# Designing a minibinder against the recombinase XerD

The target is the site-specific recombinase XerD from Alphaproteobacteria, possibly a single domain of it: MTTSIIPAGSVSPLRQRLIADMTMRRFSAETQRNYLRDVGRLASFLGRSPDTASVEDLRRFQIALQEAGLGVPTMNAIVSALRFFFVHTIDRPDLARKLVRLRYPRSLPDVLSPDEVRRLLCKTACNDGPLGGV

The starting design is a minibinder of 71 residues: SEVLSVKAKNKEDAERVQFAIYEIEDELDEIAKVVVTIDEDYTVTARFLDGASERFIRKVLELLEEYERNQ

Backbone model:
Amino acid sequence: MTTSIIPAGSVSPLRQRLIADMTMRRFSAETQRNYLRDVGRLASFLGRSPDTASVEDLRRFQIALQEAGLGVPTMNAIVSALRFFFVHTIDRPDLARKLVRLRYPRSLPDVLSPDEVRRLLCKTACNDGPLGGV
Amino acid sequence: SEVLSVKAKNKEDAERVQFAIYEIEDELDEIAKVVVTIDEDYTVTARFLDGASERFIRKVLELLEEYERNQ
């Protein structure tokens, strides 16, 4: 296999569009770095611009990540970043739907000690528009 | 944009809550209409993006309320 990586130069215009799409939606700097890194993982895997990915490419990519031993949270974070890129930056929701999230192997504990929650107290910062306080 | 949050007990719970929010995204075909982050204090925050439906937001709210009740 000879898939050499041509990183920054080959994705520069798309990288700028992705950054703009995240900035418009007020993503934090940390989230933007994470999404850029994760889209970059796909580009590195392909050895070409990530907008050229096929369904088969995405399948092989996810298998490769799993074989590299990435944990479930990391795999799912990569899916979220790629789905954002495909839907919002290049308008390929068809590709976004082909990305598979991994299920956790153990059930989430349903009963934990009660804890206070900000949701009901976040009425001013969370909802200030249409139906506020949902 | 609309924001919902809950403080999880630990990192593992925060990651599972985050995953559950994304399961609702898939269930309702609301692909890429939410960004979920986890802070250092395990606060899980769902920030809904343009086009997120009221039904999607409400189902996430119900999920967070259920987690709170069982915590």

The site on the target is rich in arginine. It includes helical residues such as Arg25, Asn76, Ser80, Arg83, Phe84, His88 and Arg97, and loop residues such as Phe27, Arg101 and Tyr104. The binder faces it with its first helix, two loops and neighbouring strands.

Every structure and binding effect here comes from computation, and none is measured. Each candidate carries replacements in the binder and is compared with the parent, the best design so far, which is initially the starting design.

## Arg16Tyr and Phe19His

Problem: What do Arg16Tyr and Phe19His do in the first helix?

Solution: The candidate scores level with the parent, which stays. Arg16 lies against the target's Tyr104, whereas Tyr16 reaches its Arg106. Phe19 rests on target Asn76, Leu102, Arg103 and Tyr104. In a shifted pose, His19 keeps Arg103 and Tyr104 and hydrogen-bonds to the latter's backbone, perhaps offsetting the lost packing.

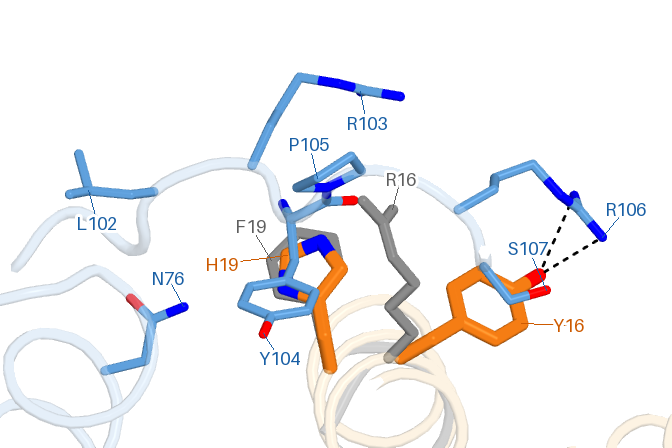
Phe19His and Arg16Tyr near target Arg103, Tyr104 and Arg106, with the old binder laid onto the new pose, old side chains gray, new ones orange and target residues blue. These views use one predicted model apiece and draw its polar contacts as dashes; the discussion ignores those that don't recur across predictions.

## Lys9Leu, Leu49Lys and Tyr67His

Problem: How does the binder fare with Lys9Leu, Leu49Lys and Tyr67His?

Solution: It comes out far behind in the prediction and cannot be placed reliably. Of these positions, only loop residue Leu49 steadily engages the target, at Arg25, Phe27 and Phe84. Lysine would put positive charge between aromatic rings and an arginine, making it the likeliest cause.

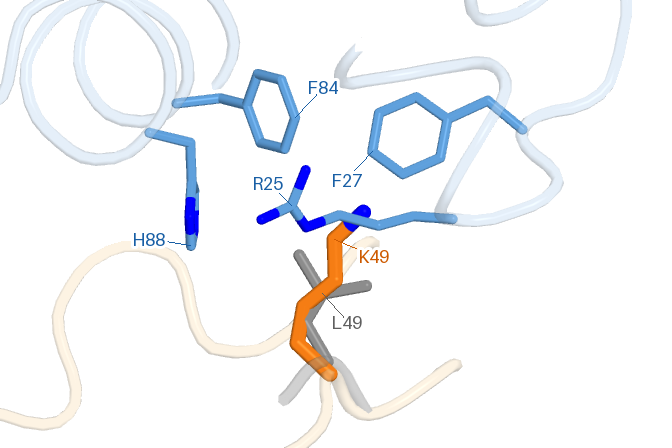
Leu49Lys, laid onto the parent's pose, beside target Arg25, Phe27 and Phe84.

## Ser5Thr, Phe19Met and Ala32Pro

Problem: What follows from combining Ser5Thr, Phe19Met and Ala32Pro?

Solution: The predicted effect is strongly negative, leaving the binding geometry uncertain. Ser5 has no lasting contact, but methionine removes the ring at 19. Loop residue Ala32 nestles against target Arg83 and Val87 and hydrogen-bonds through its backbone to His88. Proline restricts the backbone and lacks an amide hydrogen, so it may disrupt this arrangement.

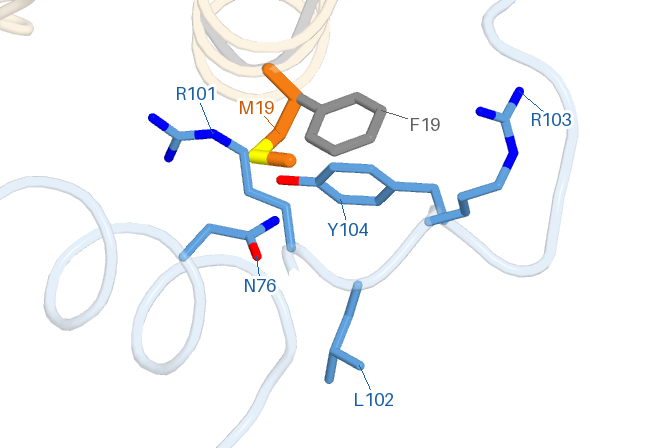
Phe19Met, laid onto the parent's pose, near target Asn76, Arg103 and Tyr104.

## Glu25Tyr, Leu61Ala and Asn70Ala

Problem: Where do Glu25Tyr, Leu61Ala and Asn70Ala leave the two helices' partnership with the target?

Solution: The candidate scores far below the parent, with no dependable placement. Glu25 forms salt bridges with target Arg83 and Arg101, which neutral tyrosine cannot reproduce. Asn70 only grazes the target's Val111. Leu61 lies off the interface, though shrinking it could also loosen the binder's fold.

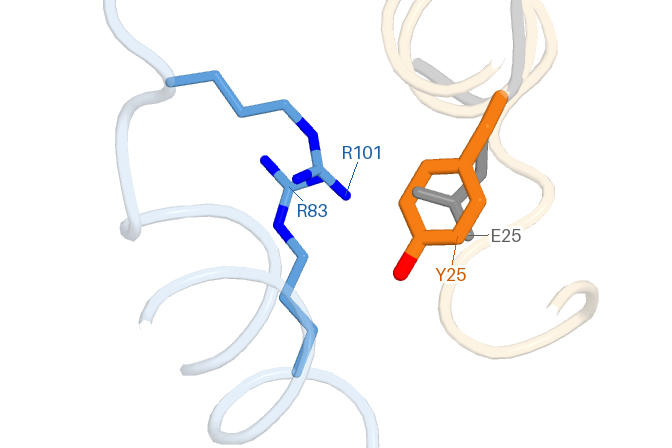
Glu25Tyr, laid onto the parent's pose, facing target Arg83 and Arg101.

## Glu2Asn and Leu49Gln

Problem: What happens with Glu2Asn in the first strand and Leu49Gln in a loop?

Solution: This pair falls far behind in the prediction. Position 2 stays clear of the target. The pose moves, and Gln49 merely brushes target Arg25 and Phe27, losing Phe84. Together with the lysine result, this suggests that the aromatic patch needs a nonpolar partner.

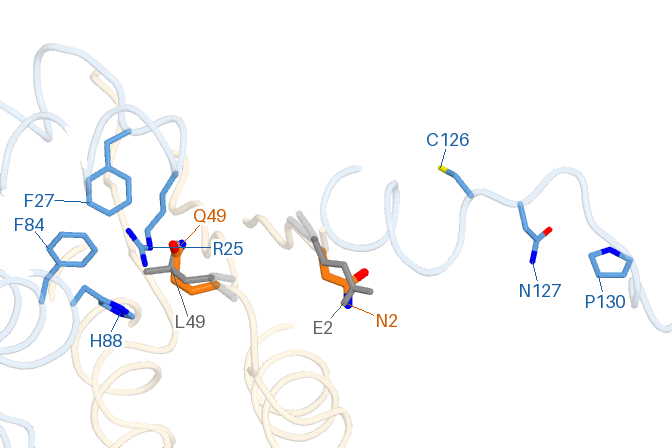
Leu49Gln and Glu2Asn, with target residues including Arg25, Phe27 and Phe84.

## Glu25Trp, Thr37His and Leu61Asp

Problem: How do Glu25Trp, Thr37His and Leu61Asp affect the prediction?

Solution: Their effect is strongly negative, and no trustworthy complex emerges. Tryptophan removes Glu25's pairing with target Arg83 and Arg101, while Thr37 has only a light touch on target Thr31 to lose. Aspartate at 61 might bury a charge within the binder, so lost salt bridges and a damaged fold are both plausible.

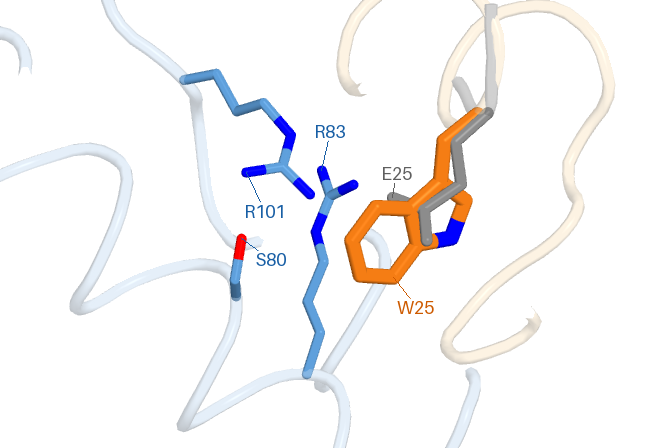
Glu25Trp, laid onto the parent's pose, near target Ser80, Arg83 and Arg101.

## Ser5Tyr and Gln71Tyr

Problem: What comes of Ser5Tyr in the first strand and Gln71Tyr at the C-terminus?

Solution: The candidate scores below the parent. Neither original residue holds the target, and Tyr5 does not either. Tyr71 skims target Leu112 and Val117, but the binder shifts and its Leu49 parts from target Arg25. The contacts offer no clear cause for the decline.

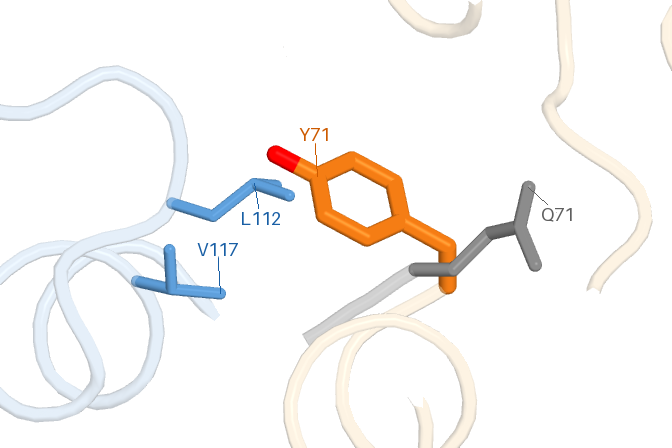
Gln71Tyr near target Leu112 and Val117, with the old binder laid onto the new pose.

## Phe19Met and Glu65Leu

Problem: How does Phe19Met behave when paired with Glu65Leu?

Solution: The pair comes out behind in the prediction. Position 65 has no stable contact before or after. In an altered pose, Met19 retains only target Tyr104, giving up Asn76, Leu102 and Arg103. A flexible chain probably covers this surface less well than a flat ring.

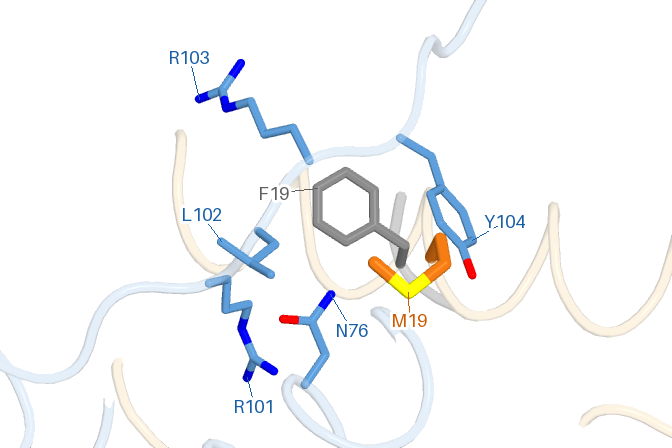
Phe19Met beside target Asn76, Leu102, Arg103 and Tyr104.

## Phe19Tyr, Thr43Gln and Glu54Trp

Problem: What should we expect from Phe19Tyr, Thr43Gln and Glu54Trp?

Solution: The predicted effect is roughly neutral, so the parent remains. Positions 43 and 54 stay off the interface. The pose changes, and Tyr19 gives up target Asn76 and Leu102 but still leans on Arg103 and Tyr104. As with histidine, keeping a ring seems to be tolerated.

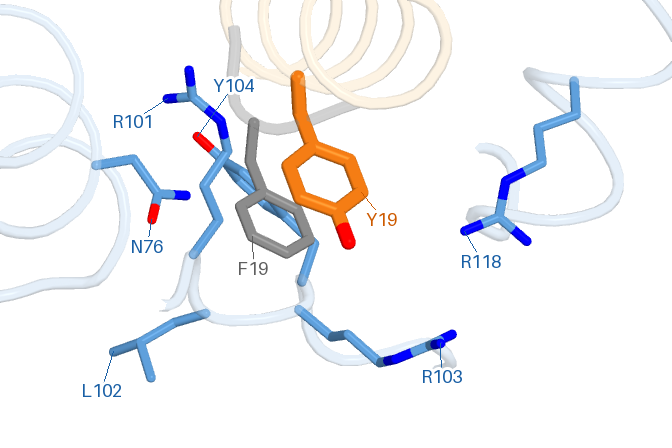
Phe19Tyr near target Asn76, Arg103 and Tyr104.

## Val3Ile and Ile31Trp

Problem: How does the design respond to Val3Ile and Ile31Trp?

Solution: It scores far below the parent, and its position on the target becomes doubtful. Val3 makes no regular contact, whereas loop residue Ile31 sits against target Arg83. The much larger tryptophan may crowd this arginine, which also pairs with the binder's Glu25 and Asp26.

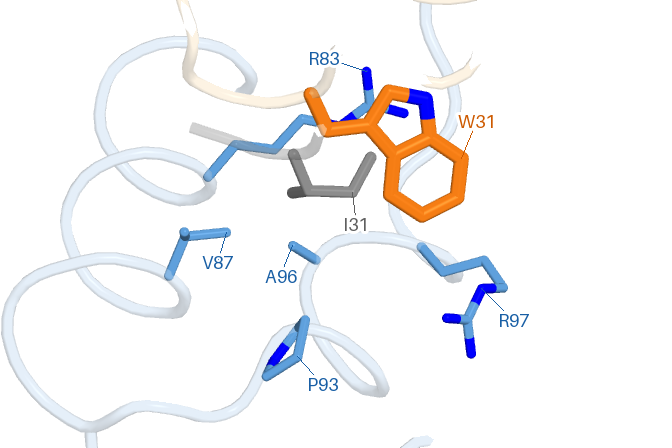
Ile31Trp among target Arg83, Val87, Ala96 and Arg97.

## Glu25Lys, Glu54Leu and Asn70Phe

Problem: What is the effect of Glu25Lys, Glu54Leu and Asn70Phe?

Solution: The prediction puts this candidate far behind, without a credible docking. Lys25 would bring positive charge to target Arg83 and Arg101, turning attraction into repulsion. Glu54 is away from the target and Asn70 scarcely meets it. The tyrosine, tryptophan and lysine results together implicate the loss of the acid at 25, although none isolates it.

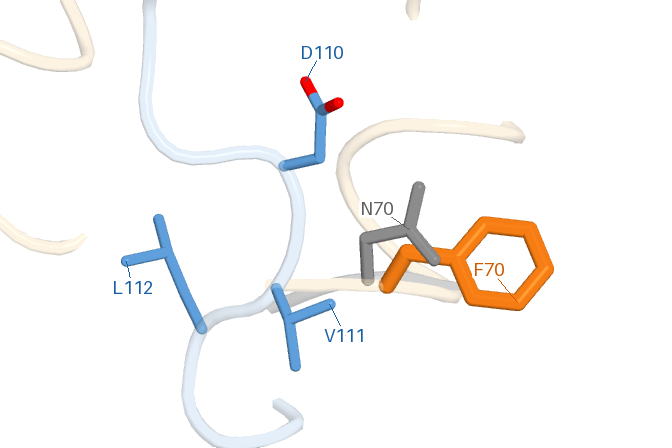
Asn70Phe, laid onto the parent's pose, near target Asp110, Val111 and Leu112.

## Val35Gln, Arg47Asn and Glu66Arg

Problem: What do Val35Gln and Arg47Asn in the strands do alongside Glu66Arg?

Solution: The candidate comes out ahead in the prediction and becomes the parent, carrying all three replacements forward. Gln35 keeps valine's contact with target Phe27, and position 66 stays off the interface. Arg47 sits close to the target's like-charged Arg26, whereas neutral Asn47 just brushes its Arg25. Relief of repulsion is a plausible explanation, even though the binder's Leu49 slips off target Arg25.

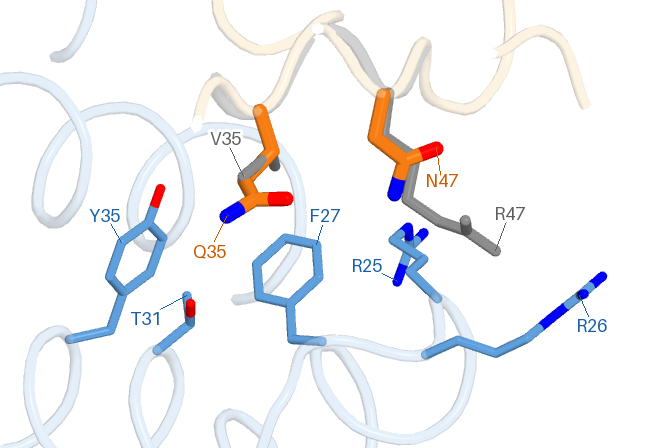
Val35Gln and Arg47Asn beside target Arg25, Arg26, Phe27 and Thr31.

## Phe19Asn, Gln35Asp and Asp50Phe

Problem: How do Phe19Asn, Gln35Asp and Asp50Phe compare with this parent?

Solution: They score far below it. Phe19 here spans target Arg101 through Tyr104, while Asn19 keeps just Tyr104 and adds a hydrogen bond to Asn76. Asp35 still meets target Phe27, but Phe50 forfeits Asp50's salt bridge to target Arg25. As the binder shifts, its Tyr22 gains target Ser80 and its Glu25 loses target Arg83. Both the missing ring and the broken charge pairs may contribute.

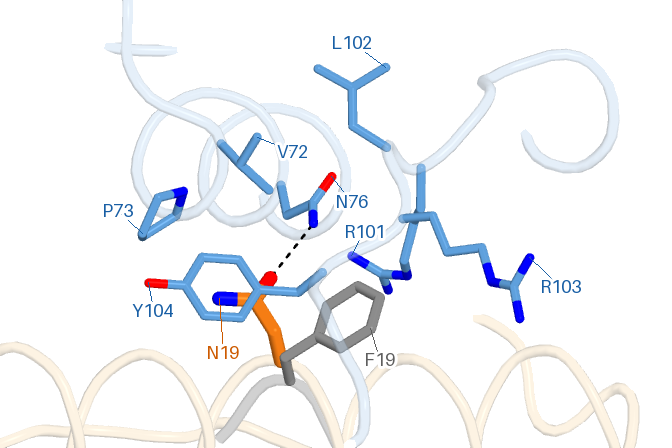
Phe19Asn near target Asn76, Arg101 and Tyr104.

## Asp26Glu and Gln71His

Problem: What do Asp26Glu in the first helix and Gln71His change?

Solution: The candidate ties, more or less, in the prediction and is not kept. Despite a shift in pose, Glu26 preserves the salt bridge to target Arg83, and position 71 remains unengaged. Either acid apparently serves at 26.

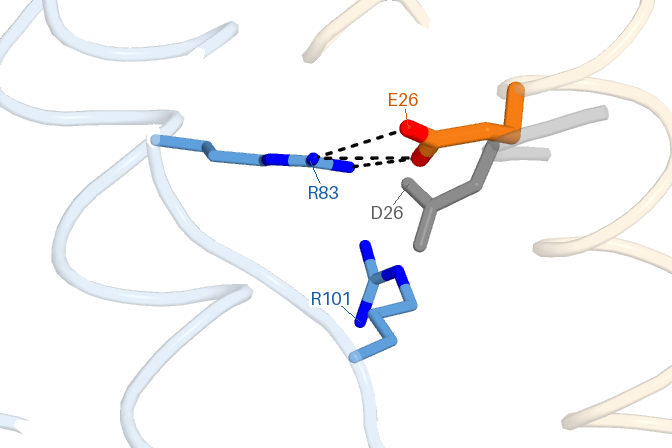
Asp26Glu facing target Arg83 and Arg101.

## Glu2Asp and Gln71Met

Problem: How do Glu2Asp and Gln71Met fare at the ends of the chain?

Solution: Predicted binding is about unchanged, and the parent stands. The pose moves, but neither position holds the target before or after, which fits the neutral result.

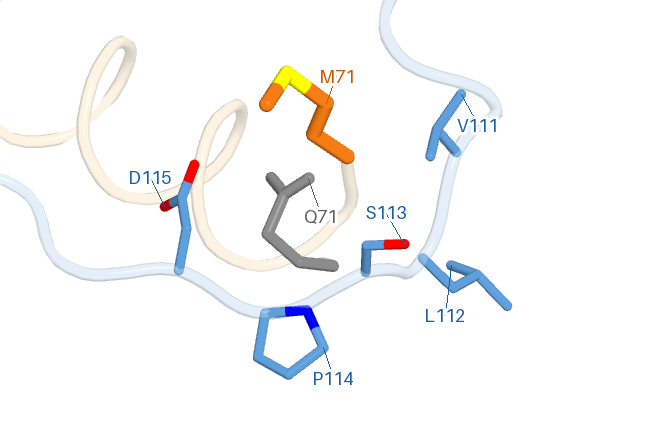
Gln71Met with target residues Val111 through Asp115.

## Phe19His and Tyr22Trp

Problem: What happens when Phe19His joins Tyr22Trp, one helical turn away?

Solution: The predicted effect is positive, and both replacements pass into the new parent. His19 keeps target Tyr104 and trades Arg101 through Arg103 for Pro73 and Asn76, hydrogen-bonding to the latter. Tyr22 rests only on target Arg101, while the broader Trp22 adds Asn76, Ala77 and a hydrogen bond to Ser80.

The binder's Glu15 also gains a hydrogen bond to target Tyr104, and its Asp50 meets target His88, although Glu25 loses target Arg83. Rings that both pack and hydrogen-bond seem to suit this partly polar surface. The earlier neutral result with His19 hints that Trp22 matters, but that candidate differs elsewhere too, so the credit stays with the pair.

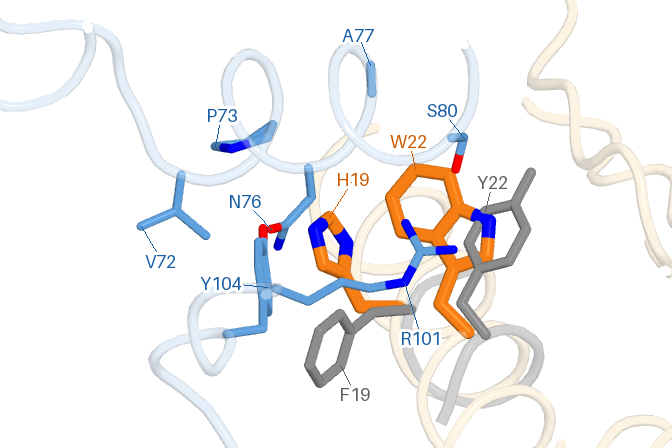
Phe19His and Tyr22Trp among target Pro73, Asn76, Ala77, Ser80, Arg101 and Tyr104.

## Lys7Glu, Asn47Ala and Asn70Asp

Problem: What results from Lys7Glu, Asn47Ala and Asn70Asp?

Solution: The candidate scores about even with the parent, which is retained. Position 7 stays unengaged. Slight contacts vanish between Asn47 and target Arg25 and Phe27, and between Asn70 and target Ser113. The pose shifts, and the binder's Gln35 loses a hydrogen bond to target Thr31. This suggests that lacking arginine at 47 matters more than having asparagine.

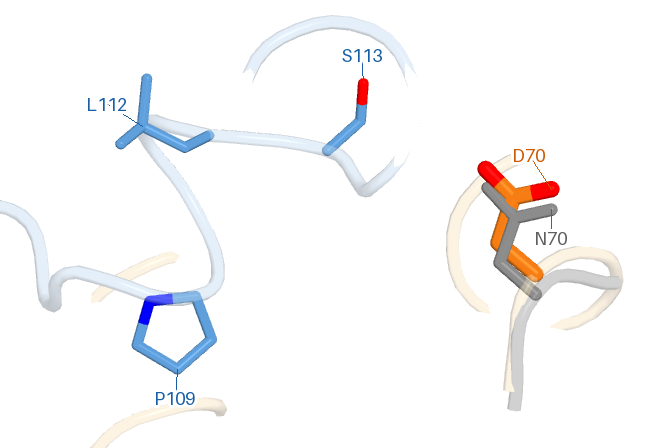
Asn70Asp near target Pro109, Leu112 and Ser113.

## What XerD wants from a binder

The best design overall carries Phe19His, Tyr22Trp, Val35Gln, Arg47Asn and Glu66Arg. It comes out far ahead of the start in the prediction, with a confidently modelled interface.

Its sequence is: SEVLSVKAKNKEDAERVQHAIWEIEDELDEIAKVQVTIDEDYTVTANFLDGASERFIRKVLELLERYERNQ

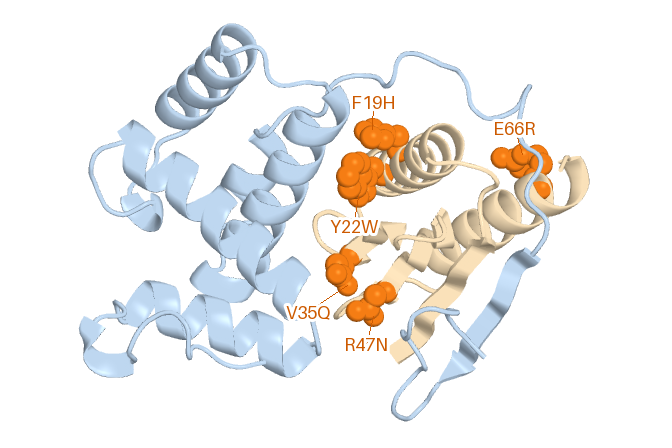
The whole final complex, with the target pale blue, the binder pale orange and side chains that differ from the start as orange spheres.

The predictions favor acids facing the target's arginines. The binder's Glu25 pairs with Arg101, Asp26 with Arg83 and Arg101, and Asp50 with Arg25. Its Glu12 and Asp29, never varied, pair with target Arg106 and Arg97.

They also favor rings on the first helix, particularly His19 with Trp22, which cover the target around Asn76, Ser80 and Tyr104. In the loops, the binder's nonpolar Leu49 suits target Phe27 and Phe84, while Ile31 and the small Ala32 fit against target Arg83. The binder's Gln35 adds packing on target Phe27 and a hydrogen bond to Thr31.

Since replacements always come in groups, the cautions remain inferences. The predictions favor avoiding positive charge at binder positions 25 and 47, loss of the acids at 25 or 50, polar residues at 49, methionine or asparagine at 19, tryptophan at 31 and proline at 32.